# Editing a nanobody against a polymerase nucleotidyl transferase domain

The target, a polymerase nucleotidyl transferase domain from Desulfoluna: MKRFGLKPSEIMAIQMAAARFPSVESILIFGSRAKGTEKAASDIDLAVKGEGVSPEEILKLKDILEEETLIPYFFDIIHYNTLQSPALRSHIHRVGKAIYRKTASS

The starting nanobody (VHH): QVQLVESGGGSVQAGGSLRLSCAASGYTYLIDQMGWFRQAPGKEREGVAALNTRGGSTYYADSVKGRFTVSLDNAKNTVYLQMNSLKPEDTALYYCAARMFSRRLTIDVDRYEYWGQGTQVTVSA

Structure prediction before any mutation:
Amino acid sequence: MKRFGLKPSEIMAIQMAAARFPSVESILIFGSRAKGTEKAASDIDLAVKGEGVSPEEILKLKDILEEETLIPYFFDIIHYNTLQSPALRSHIHRVGKAIYRKTASS
Amino acid sequence: QVQLVESGGGSVQAGGSLRLSCAASGYTYLIDQMGWFRQAPGKEREGVAALNTRGGSTYYADSVKGRFTVSLDNAKNTVYLQMNSLKPEDTALYYCAARMFSRRLTIDVDRYEYWGQGTQVTVSA
């Protein structure tokens, strides 16, 4: 069953890629796929949450998603914690849905 | 982290020209797109022009095509907006904005994550 216009295997691939980065606390999907208005080839819009996430880590995550997985779409990835846009923050708050959350190890 | 500082705003007579500058600092090698936006009193912020920093492709709102030109000086990490044939309707607070980690060129306000403080442009009749 698809969520956000993505196969379960594609969602799992996003989750497995994110799990490689301990600094990433969670990922929200936003934009058209979160609203259910996506076109067949719509990009995947991700907001990465994690205070310690660096821009270089986001670049590497994007490379993994686009080069190592079989996901046939491009990714737009932002770092939520450093946003300077009230409009984008409001959009993500309104429509964003969790697609990955770091599992606590204790 | 990313900081954007606009300059070059001011008052000008209709038909005149202004050149806005936006200097970017912090992680500038990761900025994929820069854009100009404006907000007139009582109106929503709207996209004016955008530029892809990799290939130099540009996009303009219909209301400014042929009058405004966006350009980039990579060495200075500075984007410019050359505004010609200015009209009173161009009066607004002008903002510079930047995006990372995206390939799609857009002037959609909701897609830009980093913003400057704005510079006022006033065009008198």
């Amino acid at each position: 069953m698809k969520r956000f216009g993505l196969k379960p295997s594609e969602i799992m691939a996003i989750q497995m890629a994110a799990a490689r980065f301990p600094s990433v606390e969670s990922i929200l999907i936003f934009g058209s796929r979160a609203k259910g208005t996506e076109k067949a080839a719509s990009d995947i819009d991700l907001a990465v949450k994690g205070e310690g996430v660096s821009p270089e880590e986001i670049l590497k995550l994007k490379d993994i998603l686009e080069e190592e997985t079989l996901i046939p779409y491009f990714f737009d990835i932002i770092h939520y914690n450093t946003l300077q846009s009230p409009a984008l923050r409001s959009h993500i708050h309104r429509v964003g849905k969790a697609i990955y959350r770091k599992t606590a190890s204790s | 982290q990313v900081q954007l500082v606009e300059s070059g705003g001011g008052s000008v007579q209709a038909g005149g020209s202004l050149r806005l500058s936006c200097a970017a600092s912090g992680y500038t090698y990761l900025i994929d797109q820069m854009g100009w936006f404006r907000q007139a009193p009582g109106k929503e912020r709207e996209g004016v022009a955008a530029l892809n920093t990799r290939g130099g492709s540009t996009y303009y709102a219909d209301s400014v095509k042929g009058r405004f030109t966006v350009s980039l000086d990579n060495a200075k990490n500075t984007v410019y907006l050359q505004m010609n044939s200015l009209k009173p309707e161009d009066t607004a607070l002008y903002y510079c904005a930047a995006r990372m980690f995206s390939r799609r060129l857009t002037i959609d306000v909701d897609r830009y994550e980093y913003w400057g403080q704005g510079t006022q442009v006033t065009v008198s009749a």

The site combined a largely hydrophobic helix face (target P55, I58, L59), an exposed strand (F74 to I78), acidic residues (D43, D45, D76) and a loop around Q84. The nanobody reached it mainly through CDR3, with help from CDR1 and the framework.

All structures and effects on binding described here were computed, not measured. Numbering is sequential along each chain, rather than by an antibody scheme. Each trial edited the parent sequence, meaning the best nanobody so far.

## Trial 1: Y27R

Binder Y27, in CDR1, rested against target P55. With arginine there, predicted affinity fell sharply, and no reliable pose emerged. Aromatic rings stack well on proline, which a flexible, charged side chain probably could not match. The parent sequence stayed.

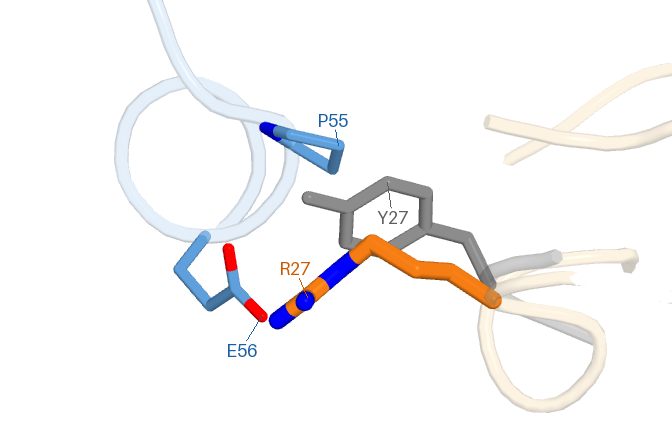
Y27R overlaid on the earlier pose near target P55 and E56, with the old side chain gray, the new one orange and target residues blue. Dashes in these pictures mark polar contacts in a single prediction; the text counts only contacts that most of the models share.

## Trial 2: Y29D

In CDR1, binder Y29 hydrogen-bonded to target E56. The edit was predicted to be deleterious and was dropped. Aspartate made no lasting contact, plausibly because it is short and shares the glutamate's negative charge.

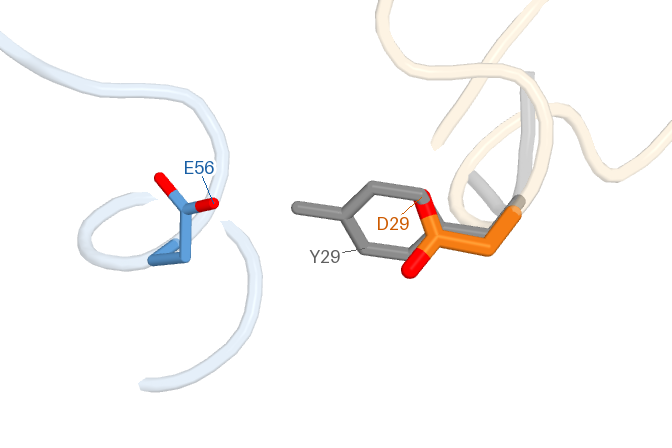
Y29D beside target E56.

## Trial 3: L30Y and G55D

Binder L30, in CDR1, lay against target P55, while binder G55, in CDR2, had no regular contact. The pair ranked higher and became the parent sequence.

Y30 covered target P55, E56 and L59, whereas binder D55 stayed out of contact. Binder R104 settled against target D43, and Y29 lost its hydrogen bond. Broader coverage of the helix is a plausible explanation, although neither edit was tested alone.

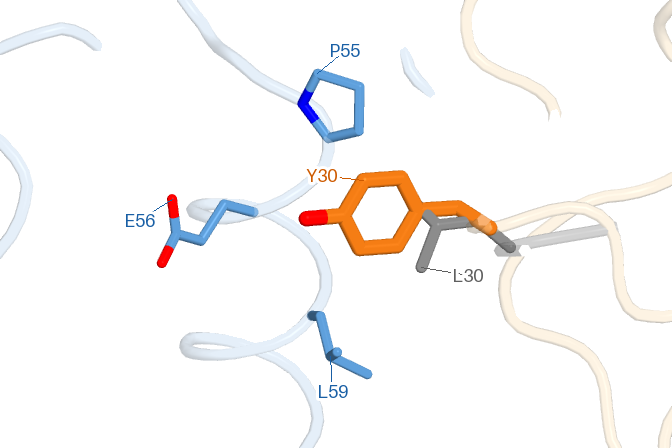
L30Y with target P55, E56 and L59.

## Trial 4: R111P

Binder R111, in CDR3, formed a salt bridge with target D45. Proline was expected to reduce affinity greatly and was rejected. The complex could not be modelled with confidence. Proline removes the charge and restricts the backbone, and either could have been responsible.

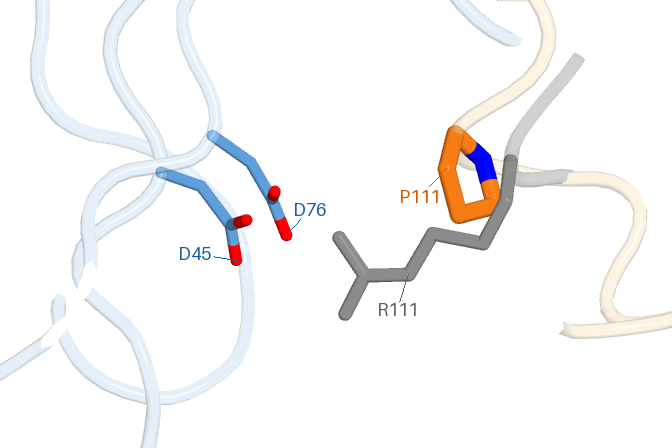
R111P near target D45 and D76.

## Trial 5: F101M and E113I

Both edits lay in CDR3. Binder F101 sat on target P55, I58 and L59; E113 touched target I78 and L83 and made a backbone hydrogen bond with Q84. The variant ranked far lower and was discarded.

No dependable pose remained to explain why. Methionine lacks a flat ring, and isoleucine adds branching beside the backbone, so either might have disturbed the fit.

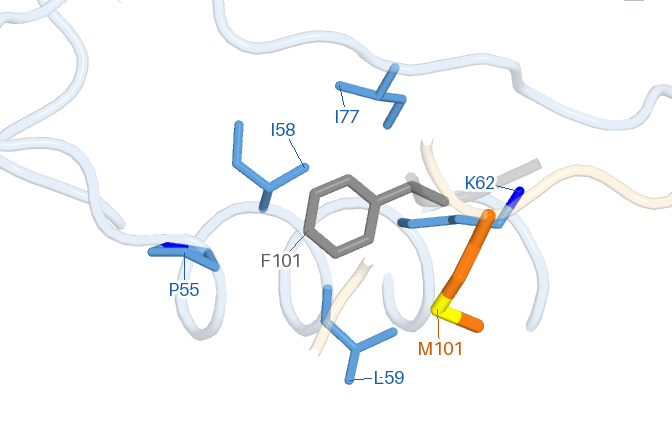
F101M overlaid on the earlier pose, with target P55, I58, L59 and I77.

## Trial 6: F101W and R104H

Here the helix-facing F101 was enlarged, and CDR3 residue R104, salt-bridged to target D43, was replaced. Predicted affinity dropped steeply, so the parent sequence stood. The placement of the nanobody became uncertain. Tryptophan may have been too bulky, but its effect could not be separated from the lost charge.

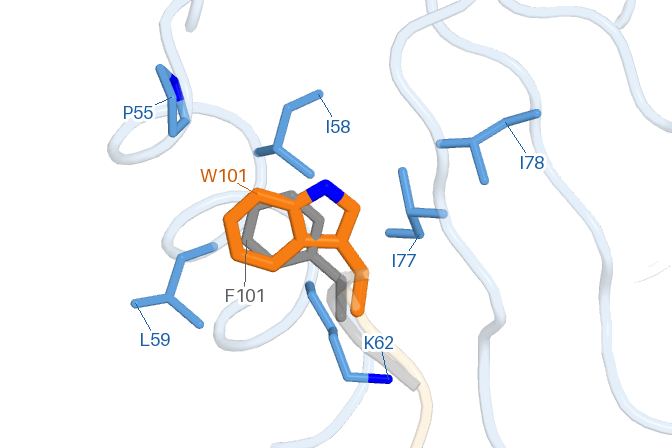
F101W among target P55, I58, L59 and I77.

## Trial 7: Y30F and R103H

Binder Y30 covered target P55, E56 and L59. R103, in CDR3, lay on target F74 and paired with E66, but also sat near positively charged K62. Together the edits were predicted to be beneficial, and both were carried forward.

Binder F30 kept the same helix contacts without a hydroxyl. H103 retained target F74 and added a backbone hydrogen bond to D76. Binder F101 regained the packing and backbone bond with target I77 seen in the starting design, though R104 lost some packing on D43. A smaller, mostly neutral histidine may have eased repulsion and let CDR3 settle against the strand.

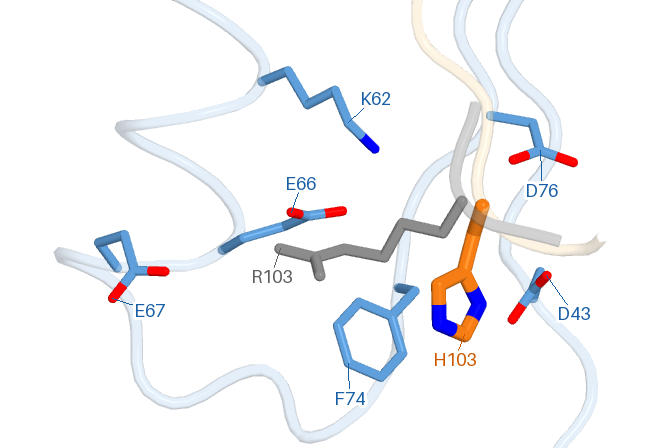
R103H with target D43, K62, E66, F74 and D76.

## Trial 8: Y27V and F101L

Two binder rings were replaced: Y27, on target P55, and F101, on the helix and I77. The variant was predicted to bind much worse and was set aside.

V27 only grazed target P55, and L101 only brushed K62. Binder H103 lost its bond to target D76, and binder F30 left E56. New contacts from binder Y29 and M100 apparently could not compensate, suggesting that hydrophobicity without the right shape was insufficient.

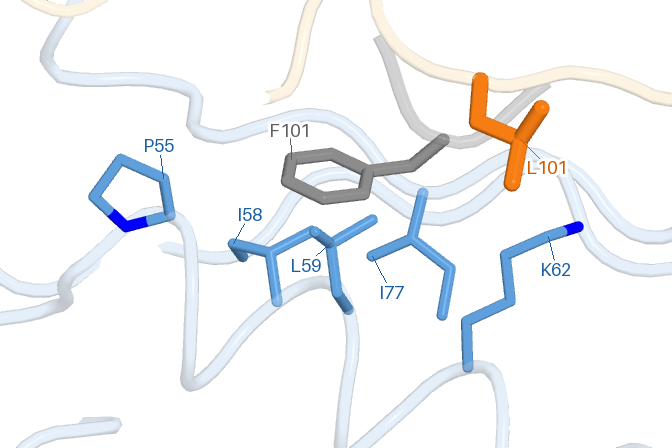
F101L near target P55, I58, L59, K62 and I77.

## Trial 9: F30L and E113F

Binder F30 spanned target P55, E56 and L59, while E113 lay against I78 and L83. This combination ranked far below the parent sequence, which was retained.

L30 no longer reached target E56. F113 touched target F30, I78, L83 and I92, and binder R111 gained a salt bridge to D43. However, binder Y114 lost target T82 and W115 lost S85. The added ring may have displaced its neighbors, though the smaller residue at position 30 could also have mattered.

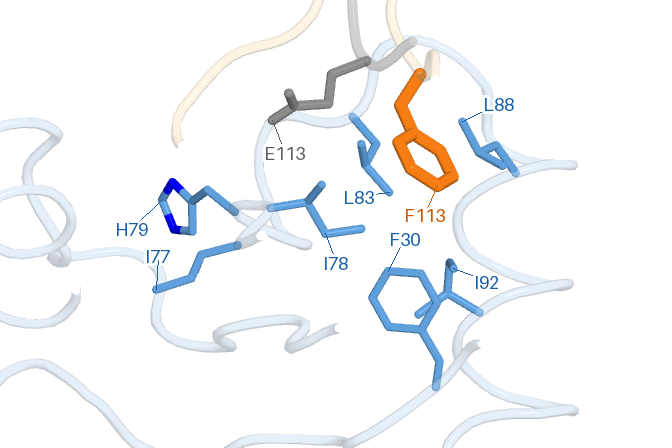
E113F among target F30, I78, L83 and I92.

## Trial 10: F30M and H103W

Binder F30 rested on the helix, and H103 engaged target F74 and D76. A large fall in predicted affinity followed, and neither edit was kept. Without a trustworthy pose, the cause remained open: a lost ring at the helix, crowding at the strand, or both.

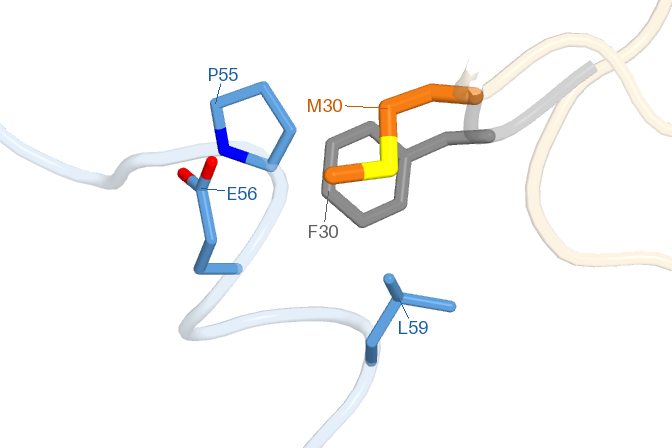
F30M with target P55, E56 and L59.

## Trial 11: D110L

Binder D110, in CDR3, made only glancing contact with target A87 and L88. Leucine was expected to enhance affinity and entered the parent sequence.

L110 nestled against target A87 and H91, and binder H103 gained a hydrogen bond to D43. A nonpolar side chain probably suited this second helical patch better than a carboxylate, which is costly to remove from water.

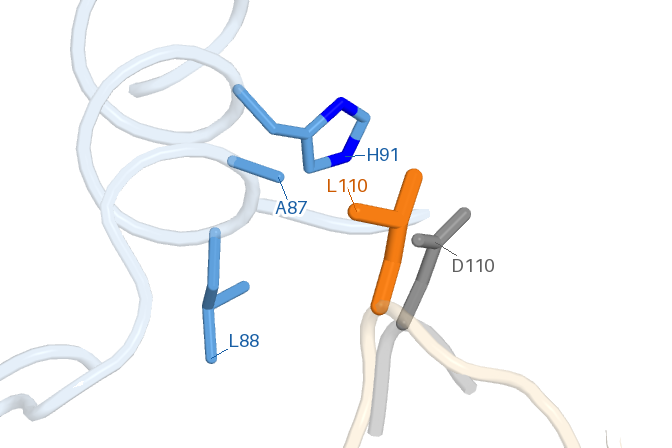
D110L with target A87, L88 and H91.

## Trial 12: R111S and Y114A

Binder R111 paired with target D45. Y114, at the end of CDR3, hydrogen-bonded to target T82 and lay against T82 and Q84. Shortening both was predicted to be strongly deleterious, leaving the parent sequence in place.

S111 had no stable partner, and A114 scarcely reached target Q84. Binder H103 also lost its bond to target D43, and E113 left L83. Two anchors seemed to have gone at once, with their separate shares unknown.

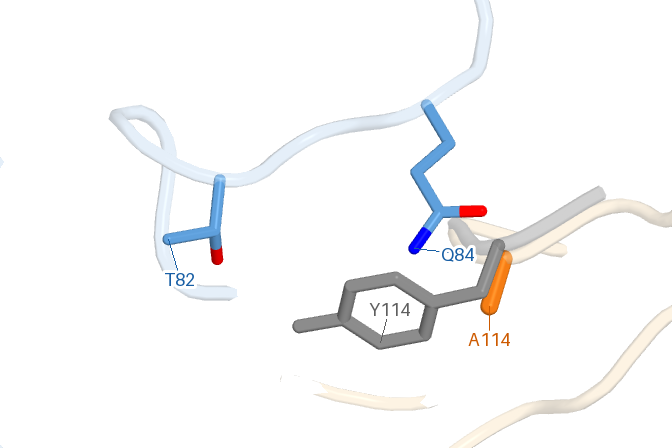
Y114A beside target T82 and Q84.

## Trial 13: F101S and Y114F

Binder F101 bridged the helix and target I77, while Y114 engaged T82 and Q84. Predicted affinity fell, and the pair was not adopted.

S101 made only faint contacts, F114 kept target Q84 but lost T82, and H103 lost its bond to D76. Binder M100 moved onto target P55, I58 and L59. That substitute packing may explain why the decline was milder than in other trials that replaced F101.

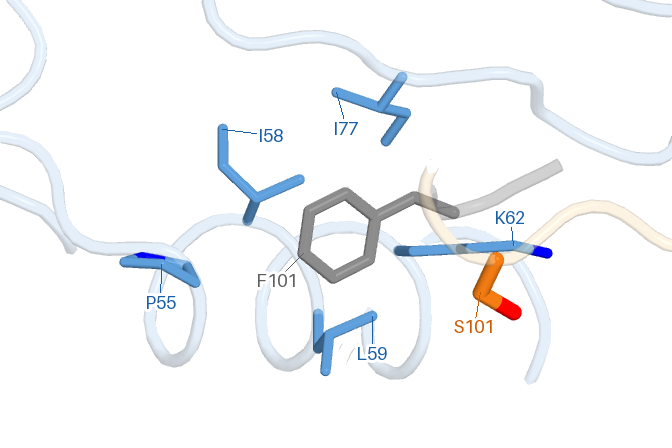
F101S near target P55, I58, L59, K62 and I77.

## Trial 14: H103R

This edit restored the original arginine where binder H103 contacted target D43, F74 and D76. The variant ranked lower, so histidine stayed.

R103 kept only target F74. Binder F101 lost its packing and backbone bond with target I77, and L110 lost H91. This single edit supported a role for histidine in the gain of trial 7, probably through seating the surrounding loop.

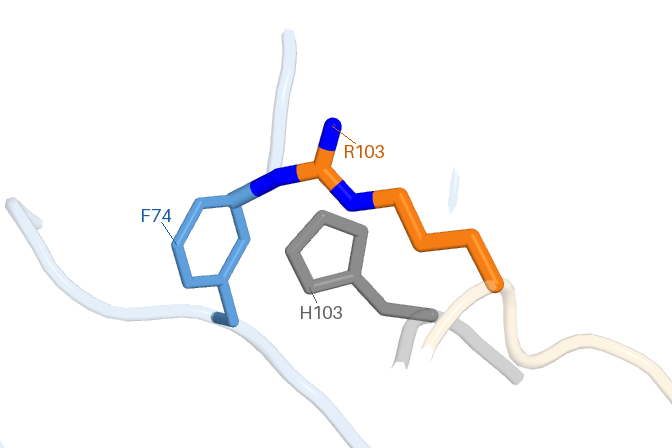
H103R beside target F74, with the earlier binder overlaid on the new pose.

## Trial 15: E113A

Binder E113 touched target I78 and L83, and its backbone bonded to that of Q84. With alanine, predicted affinity rose, giving a new parent sequence.

A113 gave up target I78 but kept L83 and the backbone bond. It likely removed a charge from hydrophobic surroundings without adding the bulk of the isoleucine or phenylalanine tried earlier.

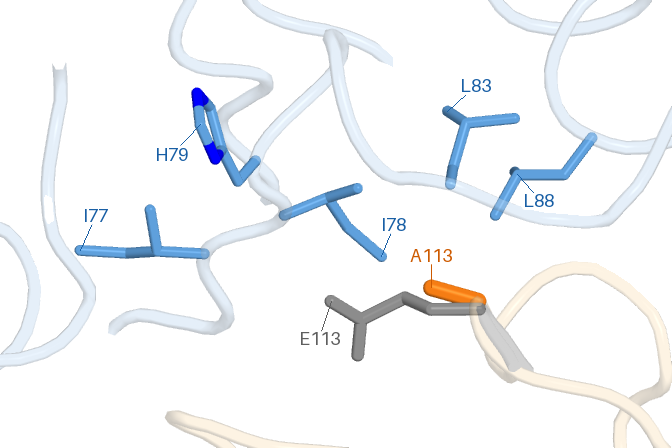
E113A with target I78, L83 and L88.

## Trial 16: R104S

Binder R104 formed a salt bridge with target D43. Serine was predicted to be neutral, and the parent sequence was kept. S104 hydrogen-bonded to the same aspartate, suggesting that a polar partner could suffice without a positive charge.

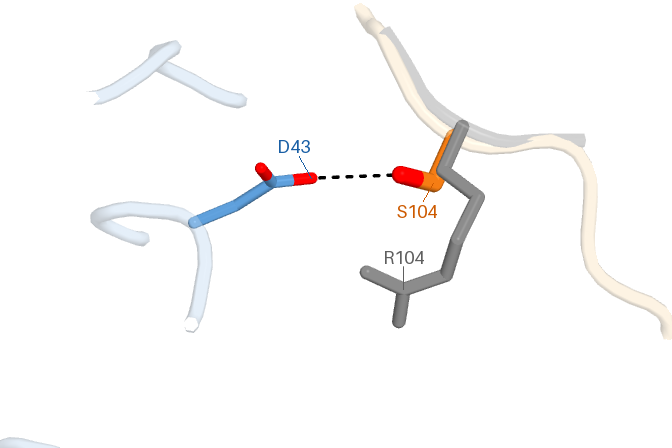
R104S beside target D43.

## What this target wants from a binder

The best design came from trial 15 and carried L30F, G55D, R103H, D110L and E113A. It ranked far above the start and had a confidently predicted interface.

Its sequence: QVQLVESGGGSVQAGGSLRLSCAASGYTYFIDQMGWFRQAPGKEREGVAALNTRDGSTYYADSVKGRFTVSLDNAKNTVYLQMNSLKPEDTALYYCAARMFSHRLTIDVLRYAYWGQGTQVTVSA

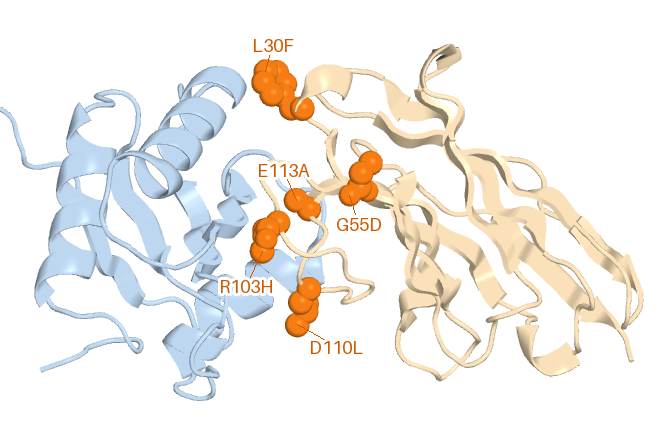
The final complex, with the target pale blue, the binder pale orange and side chains that differ from the start as orange spheres.

The predictions favored aromatic rings at binder positions 27, 30 and 101 over the target's P55 helix. Every variant replacing F101 ranked lower, although each carried a second edit. Along the strand, histidine was preferred to arginine at binder position 103. Leucine suited position 110, against target A87, L88 and H91, and a small alanine suited 113, beside target L83.

Polar contacts completed the modelled interface. Binder R111 paired with target D45, and the untested R99 with D76, while position 104 accepted arginine or serine opposite D43. Binder Y114 bonded to target T82, and backbone hydrogen bonds tied F101 to target I77 and V2, A113 and W115 to target Q84. Binder D55 had no demonstrated role.

The predictions argued against charge on the hydrophobic patches, aspartate facing target E56 and proline at binder position 111. Less certainly, because the edits came in pairs, they disfavored bulky residues at binder positions 103 and 113 and trimming Y114.